Mutating a minibinder against a Micromonas protein

The target was a SnoaL-like domain-containing protein from Micromonas, possibly just one domain of it.

Target sequence: MRACRLPKLGGRASSAPFTSPSVARRAPKFVVTRAVSEKVPAAESTSMEDYIRYTDAIRTVRLFVQRQNELDADGCATMLVDDAEAYGAVGRENVRNALRDWFEQHPGLRYECHDFEVTVHPASADDDDDDDGEIVSVRFRFERRCDDRERWGGGRETVWLDRSCRRVRRVEVEARPKSDEEGRRVPPG

Starting binder sequence: PPSSPEWKKLKKLAVEVYKRLSEEIGLDKKEAEKIAIQIMKKVFGVKDEELIEEIKEELKKLL

A model of the two together, with the target as the first chain:
């Protein structure tokens, strides 16, 4: 009988999927989206739509982090698209299982997140087929701690959202090694 | 110019953005200030450094 449904990472354990940068599926070359904002004070429907999208993106990402701080893998999964890619897993169910395993290994885990930055990425023009429209990402810095350990790791995370900014498509994590007495590598997650 | 109707509108908008971030979305006040400035620059096209400073001053009154 082979491990037939959830290939945990073979070596896994301490190297959480949390640190893997995913392949950028659409890594459009983009200039900062200031082009959307060239007209001042044209608070017409376009700027207001972008403003709402911007704040919705932040709201979604904060809720996603809040559910991780509640160690609620099921609640996180409800915020994923079906084929989400995050934490070394592909697919909503696989991501849920990766998060559940991570939370179980680290009881009392909490993230402190700050320096949120939203980027709107223009639709790819190569493909005249921009049914998806613009793509939004939110990047932030985070620090991790457990009940008995203050600040044992950190890094940056980028969350890529769907068109509605209500669901998560992809998460990329750049964990920063925490300096400690033995130069220990960044813990997973 | 500080008395310009355009600048007044933009300062009011920044306050409304900050309030949505802090009150509706629940960001802490310092983070809401940072992101409101970010939105004014990236979404509403504020580039004038003097206006940005005036917006920061307006938002500080709310912290």
């Amino acid at each position: 009988m082979r491990a037939c449904r959830l290939p945990k990472l073979g070596g896994r354990a301490s190297s959480a999927p949390f640190t893997s940068p995913s392949v950028a599926r659409r890594a459009p070359k983009f200039v900062v989206t200031r082009a959307v904002s060239e007209k001042v004070p044209a608070a017409e429907s376009t700027s207001m739509e972008d403003y709402i999208r911007y704040t919705d993106a932040i709201r979604t990402v904060r809720l996603f982090v809040q559910r991780q701080n509640e160690l609620d893998a099921d609640g996180c999964a409800t915020m994923l698209v079906d084929d989400a890619e995050a934490y070394g897993a592909v697919g909503r169910e696989n991501v849920r299982n990766a998060l559940r395993d991570w939370f179980e290994q680290h009881p009392g885990l909490r993230y402190e997140c700050h320096d949120f930055e939203v980027t709107v990425h223009p639709a790819s023009a190569d493909d005249d087929d921009d049914d998806d429209g613009e793509i939004v990402s939110v990047r932030f810095r985070f620090e991790r701690r457990c009940d008995d350990r203050e600040r044992w790791g950190g890094g940056r995370e980028t969350v890529w959202l769907d068109r509605s900014c209500r669901r998560v498509r992809r998460v990329e994590v750049e964990a920063r090694p925490k300096s400690d007495e033995e130069g220990r590598r960044v813990p997973p997650g | 110019p500080p008395s310009s109707p355009e600048w007044k509108k933009l300062k009011k908008l920044a306050v409304e953005v900050y309030k949505r971030l802090s009150e509706e979305i629940g960001l802490d006040k310092k983070e809401a200030e940072k992101i409101a400035i970010q939105i004014m620059k990236k979404v509403f096209g504020v580039k004038d450094e003097e206006l940005i400073e005036e917006i920061k001053e307006e938002l500080k009154k709310l912290l």

Every structure and every change in binding described here was a computer prediction, not an experimental observation.

The first variant changed the binder's glutamate 31 to histidine, which was predicted to be very harmful. From the binder's second helix, Glu31 had rested against the target's His114 and Phe116 and hydrogen-bonded to the backbone of Asp115 and Phe116. Histidine kept only a touch on Phe116, and the binder's Gln38 lost its bond to that backbone too. The hydrogen bonds apparently mattered more than relieving the repulsion between Glu31 and Asp115.

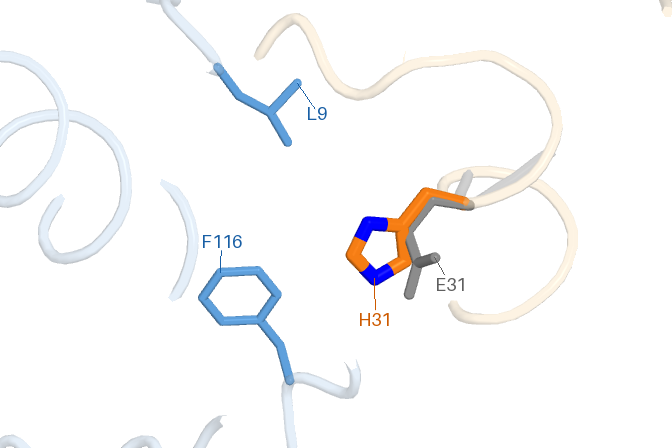
Glutamate 31 to histidine with the target's Leu9 and Phe116, showing the old side chain in gray, the new one in orange and target residues in blue. The close-ups each come from a single predicted structure, whose polar contacts are dashed; a bond that most other predictions lack is treated as absent in the text.

Next came valine 43 to asparagine, in the same helix, and it was predicted to be helpful. Valine had leaned on the target's Ser47, Asp50, Tyr51 and Tyr54. In a repositioned binder, asparagine kept Tyr54 and hydrogen-bonded to the backbone of the target's strand at Val118 and Val120. An amide can pair with exposed backbone as valine's side chain cannot, which probably explained the gain. This variant became the running best.

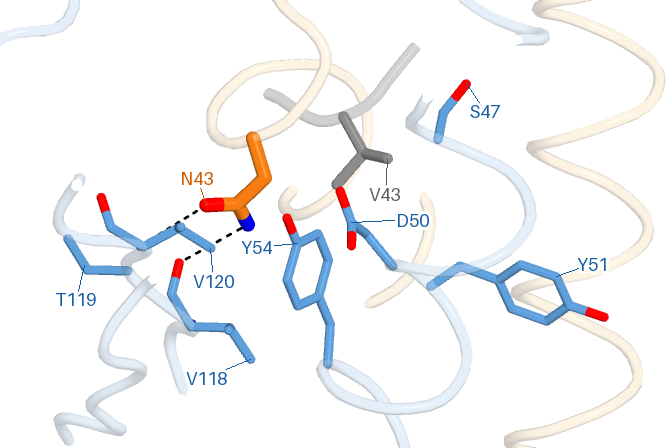
Valine 43 to asparagine, with the target's Tyr51, Tyr54, Val118 and Val120.

Changing leucine 13 to isoleucine, in the binder's first helix, was also predicted to help. Leucine had touched the target's Ser47, Met48 and Tyr51, while isoleucine kept only Met48 and Tyr51. The binder moved, and its Lys42 lost polar bonds to the target's Glu117 and Thr119. These losses did not explain the improvement, but Ile13 joined Asn43 in the running best.

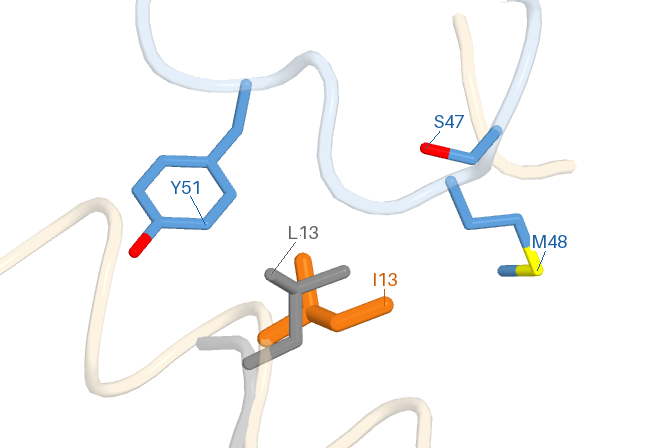
Leucine 13 to isoleucine, with the target's Ser47, Met48 and Tyr51.

The next variant combined glutamate 16 to alanine, lysine 34 to arginine and asparagine 43 to glutamine, and was predicted to be very harmful. Alanine still touched the target's Tyr51. Arginine traded the lysine's salt bridge with the target's Asp115 for a bond to the Phe116 backbone. Glutamine, a carbon longer than asparagine, lay against Tyr54 and Val120 without the backbone hydrogen bonds. Either lost interaction could have mattered, but the blame could not be divided.

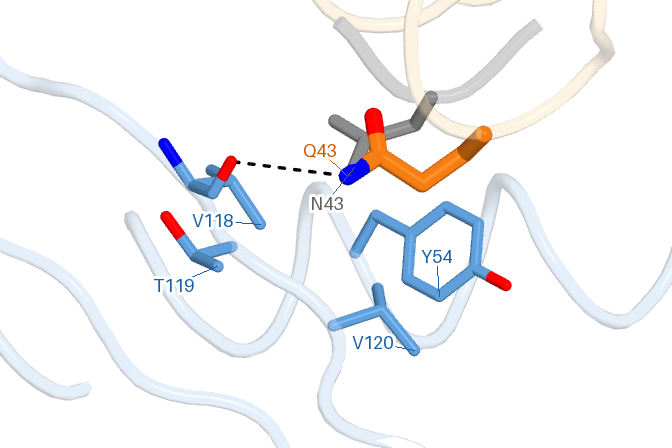
Asparagine 43 to glutamine, with the target's Tyr54, Val118, Thr119 and Val120.

Glutamate 6 to arginine, early in the first helix, was predicted to be harmful. Neither side chain made lasting contact with the target. The binder settled differently, its Lys42 gaining a bond to the target's Thr119 and its Arg20 losing side-chain contact with Ile52, but the contacts offered no clear reason for the decline.

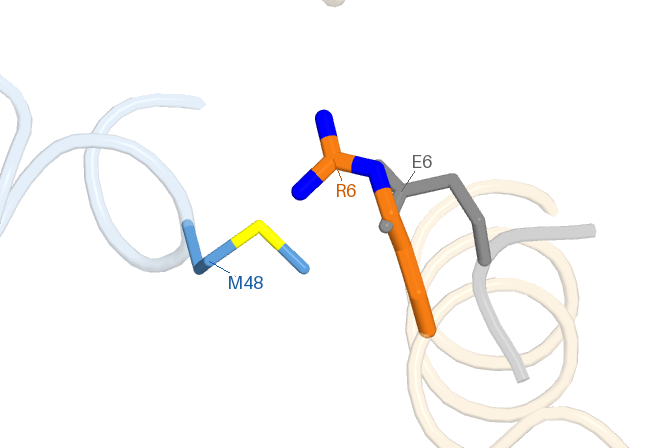
Glutamate 6 to arginine, with the target's Met48.

With leucine 21 to histidine, the prediction was of serious harm. This first-helix leucine had nestled against Thr55 and Ile58 on the target's helix. With histidine, the binder could not be placed reliably, so there were no new contacts to inspect. A polar ring presumably suited that greasy patch poorly.

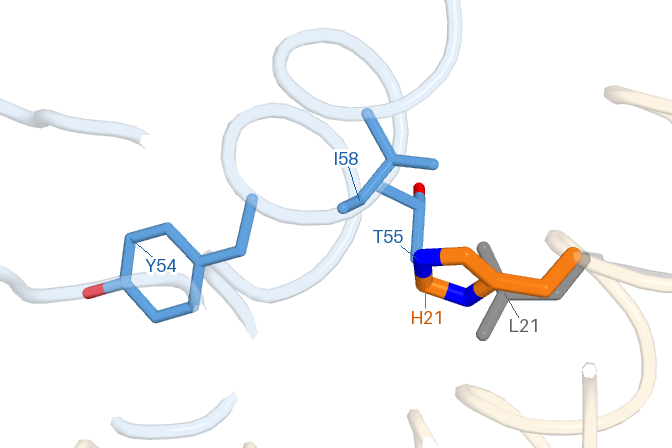
Leucine 21 to histidine, overlaid on the earlier pose with the target's Tyr54, Thr55 and Ile58.

Glutamate 16 to alanine, now alone, was predicted to be harmless. Both residues touched the target's Tyr51 from the first helix, although the binder moved, so the charge seemed dispensable. That pointed toward positions 34 and 43 in the earlier combination. With nothing gained, the running best kept its glutamate.

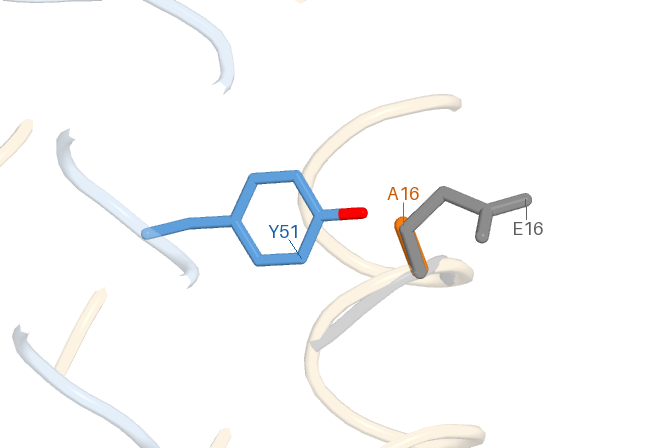
Glutamate 16 to alanine, with the target's Tyr51.

Glutamate 16 to tyrosine was predicted to be very harmful. The ring kept the target's Tyr51 and reached Met48 as well, while the binder moved and its Arg20 lost side-chain contact with Ile52. Since both alanine and glutamate were tolerated, the bulky ring may have disturbed the seating of the helix.

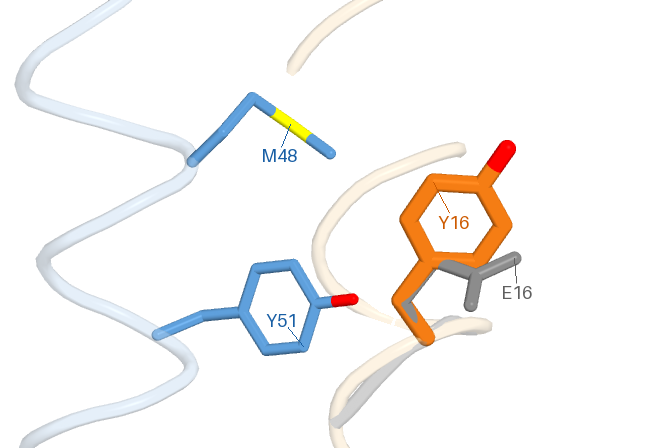
Glutamate 16 to tyrosine, with the target's Met48 and Tyr51.

Leucine 27 to lysine, asparagine 43 to aspartate and phenylalanine 44 to histidine were together predicted to do great harm. No dependable binding arrangement emerged. Lysine put a positive charge in the binder's loop, where leucine had touched the target's Arg62. Aspartate removed the amide that could donate hydrogen bonds to the target's strand, and histidine made the ring beside Tyr51 and Tyr54 more polar. Any of these could have contributed.

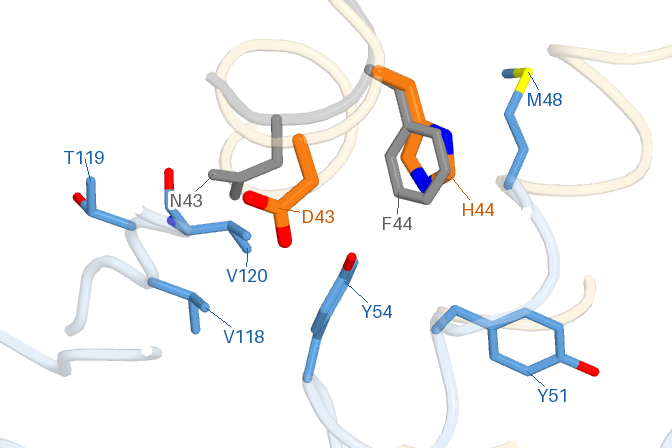
Asparagine 43 to aspartate and phenylalanine 44 to histidine, overlaid on the earlier pose with the target's Tyr51, Tyr54, Val118 and Val120.

Another variant joined glutamate 31 to glycine, lysine 34 to leucine and phenylalanine 44 to tryptophan, all in the second helix. It was predicted to be very harmful, and its position on the target was uncertain. It gave up Glu31's salt bridge, by now with the target's Arg62, and Lys34's with Asp115. Glycine also tends to weaken helices, and tryptophan may have crowded the target's tyrosines, but no cause was isolated.

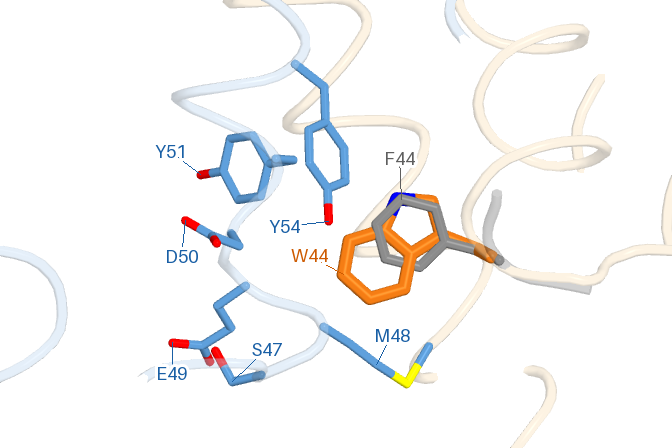
Phenylalanine 44 to tryptophan, overlaid on the earlier pose with the target's Met48, Tyr51 and Tyr54.

For valine 17 to histidine, the predicted effect was very harmful. Valine had sat against the target's Tyr51 from the middle of the first helix, and histidine left no trustworthy placement. The ring was probably too large for the space.

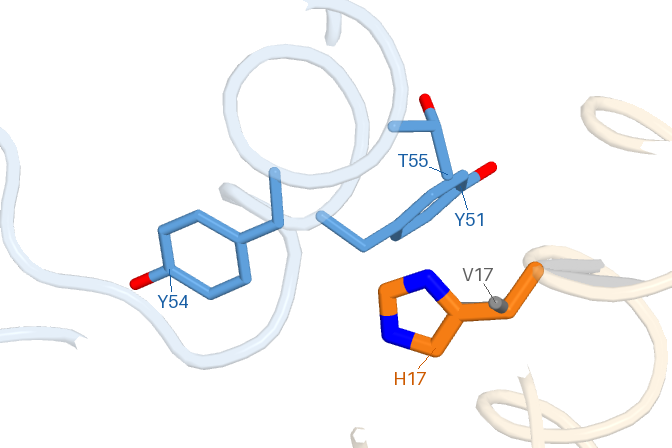
Valine 17 to histidine, overlaid on the earlier pose with the target's Tyr51, Tyr54 and Thr55.

Arginine 20 to tryptophan, a turn further along, was predicted to be highly harmful. Arginine had formed a salt bridge with the target's Asp56 and hydrogen bonds to Thr55 and the Ile52 backbone, despite the like charge of Arg59 nearby. A rigid, neutral ring could hardly reproduce that network, which may be why the model found no convincing fit.

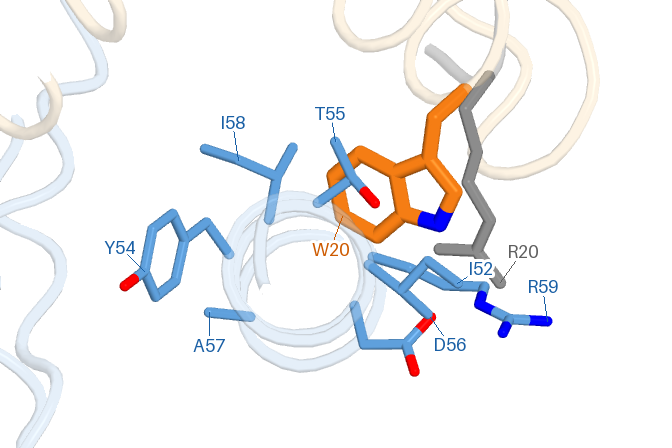
Arginine 20 to tryptophan, overlaid on the earlier pose with the target's Ile52, Thr55, Asp56 and Arg59.

In the loop, leucine 27 to proline was predicted to be very harmful. Leucine had lain against the target's Arg62, whereas proline made no lasting contact. The binder's Ile25 slid from the target's Thr55 and Arg59 to Arg62, and a new salt bridge from the binder's Glu24 to Arg59 did not compensate. Proline's constrained backbone may have reshaped the loop.

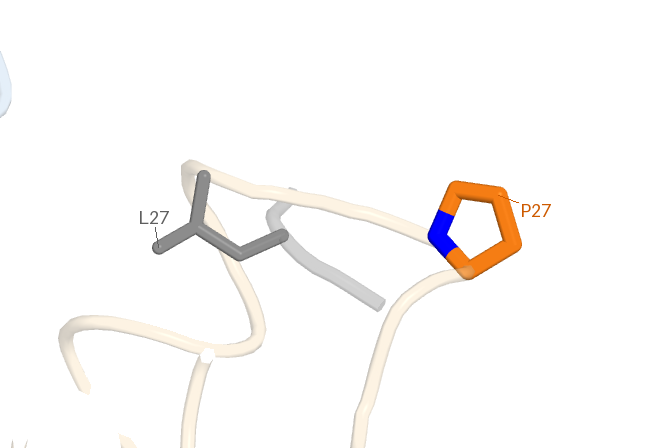
Leucine 27 to proline, with no target residue near enough to be drawn.

Glutamate 6 to arginine, glutamate 16 to alanine and leucine 27 to methionine were predicted to be helpful in combination. Arg6 still made no lasting contact, Ala16 kept the target's Tyr51, and flexible Met27 lay against Arg62 as leucine had. As the binder resettled, its Lys42 regained the salt bridge with the target's Glu117, and its Gln38 switched from the Val118 backbone to that of Phe116. Alone, Arg6 had been predicted to be harmful and Ala16 harmless, which made methionine a tempting explanation, but it was never tested by itself. All three mutations entered the running best.

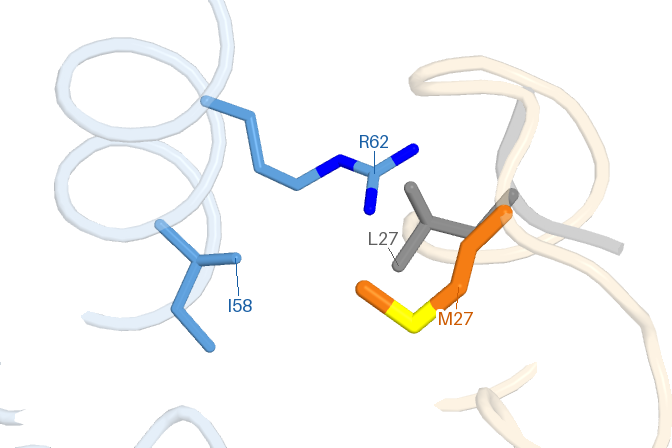
Leucine 27 to methionine, with the target's Ile58 and Arg62.

Valine 17 to serine was predicted to be harmless. Serine only grazed the target's Tyr51 and Thr55, while the binder's Ile39 gained contact with Tyr54. Set beside the histidine result, this suggested that small size mattered more here than hydrophobicity. The running best kept valine.

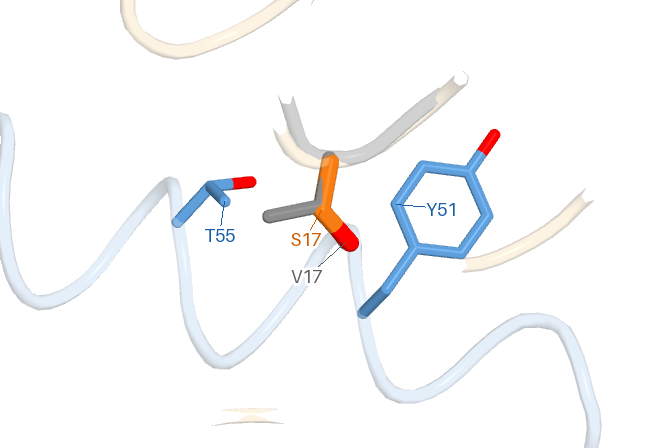
Valine 17 to serine, with the target's Tyr51 and Thr55.

Leucine 21 to histidine was tried again on this newer background and was predicted to be very harmful. Leucine had still been resting on the target's Thr55 and Ile58, and histidine again left the binder without a reliable position, strengthening the case for a nonpolar side chain.

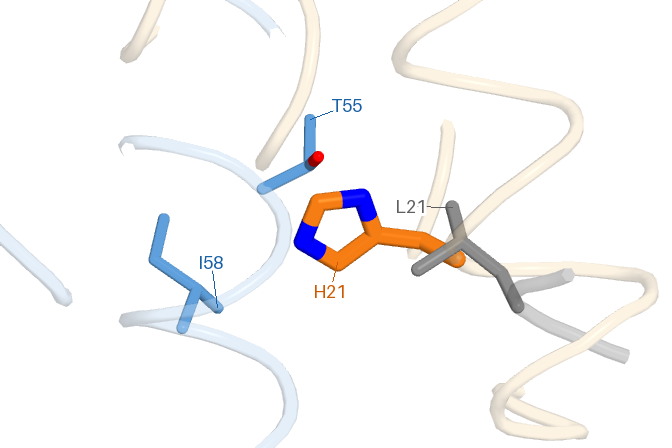
Leucine 21 to histidine, with the target's Thr55 and Ile58.

The best design overall carried Arg6, Ile13, Ala16, Met27 and Asn43. It was predicted to bind far better than the starting design, and its interface was modelled with confidence.

Final binder sequence: PPSSPRWKKLKKIAVAVYKRLSEEIGMDKKEAEKIAIQIMKKNFGVKDEELIEEIKEELKKLL

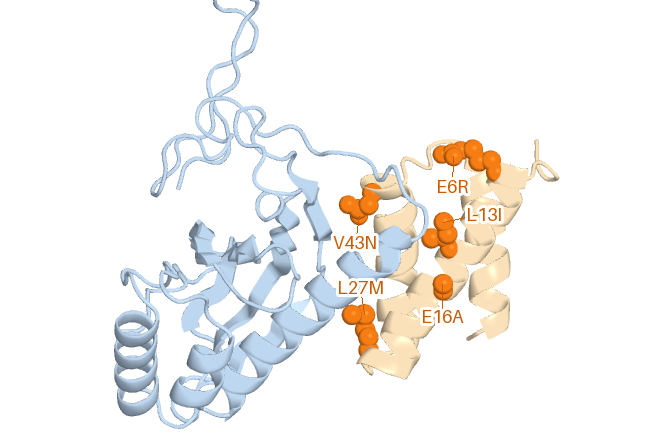
The final complex, with the target in pale blue, the binder in pale orange and the side chains that differ from the start as orange spheres.

Along the target's helix, the predictions favored nonpolar cover: the binder's Ile13 and Phe44 around Met48 and Tyr51, Leu21 against Thr55 and Ile58, and a long nonpolar side chain at position 27 beside Arg62. They favored a small residue at 17, alanine or glutamate at 16, and arginine at 20 to pair with the target's Asp56.

Along the target's strand and adjoining loop, they favored polar partners. Asparagine at 43 had the clearest support, while the binder's Gln38 bonded to backbone and its Lys34 and Lys42 paired with the target's Asp115 and Glu117, although those positions were never mutated alone. The predictions argued against ring side chains replacing residues 16, 17, 20 or 21, against proline at 27 and, at least in the starting design, against histidine in place of Glu31.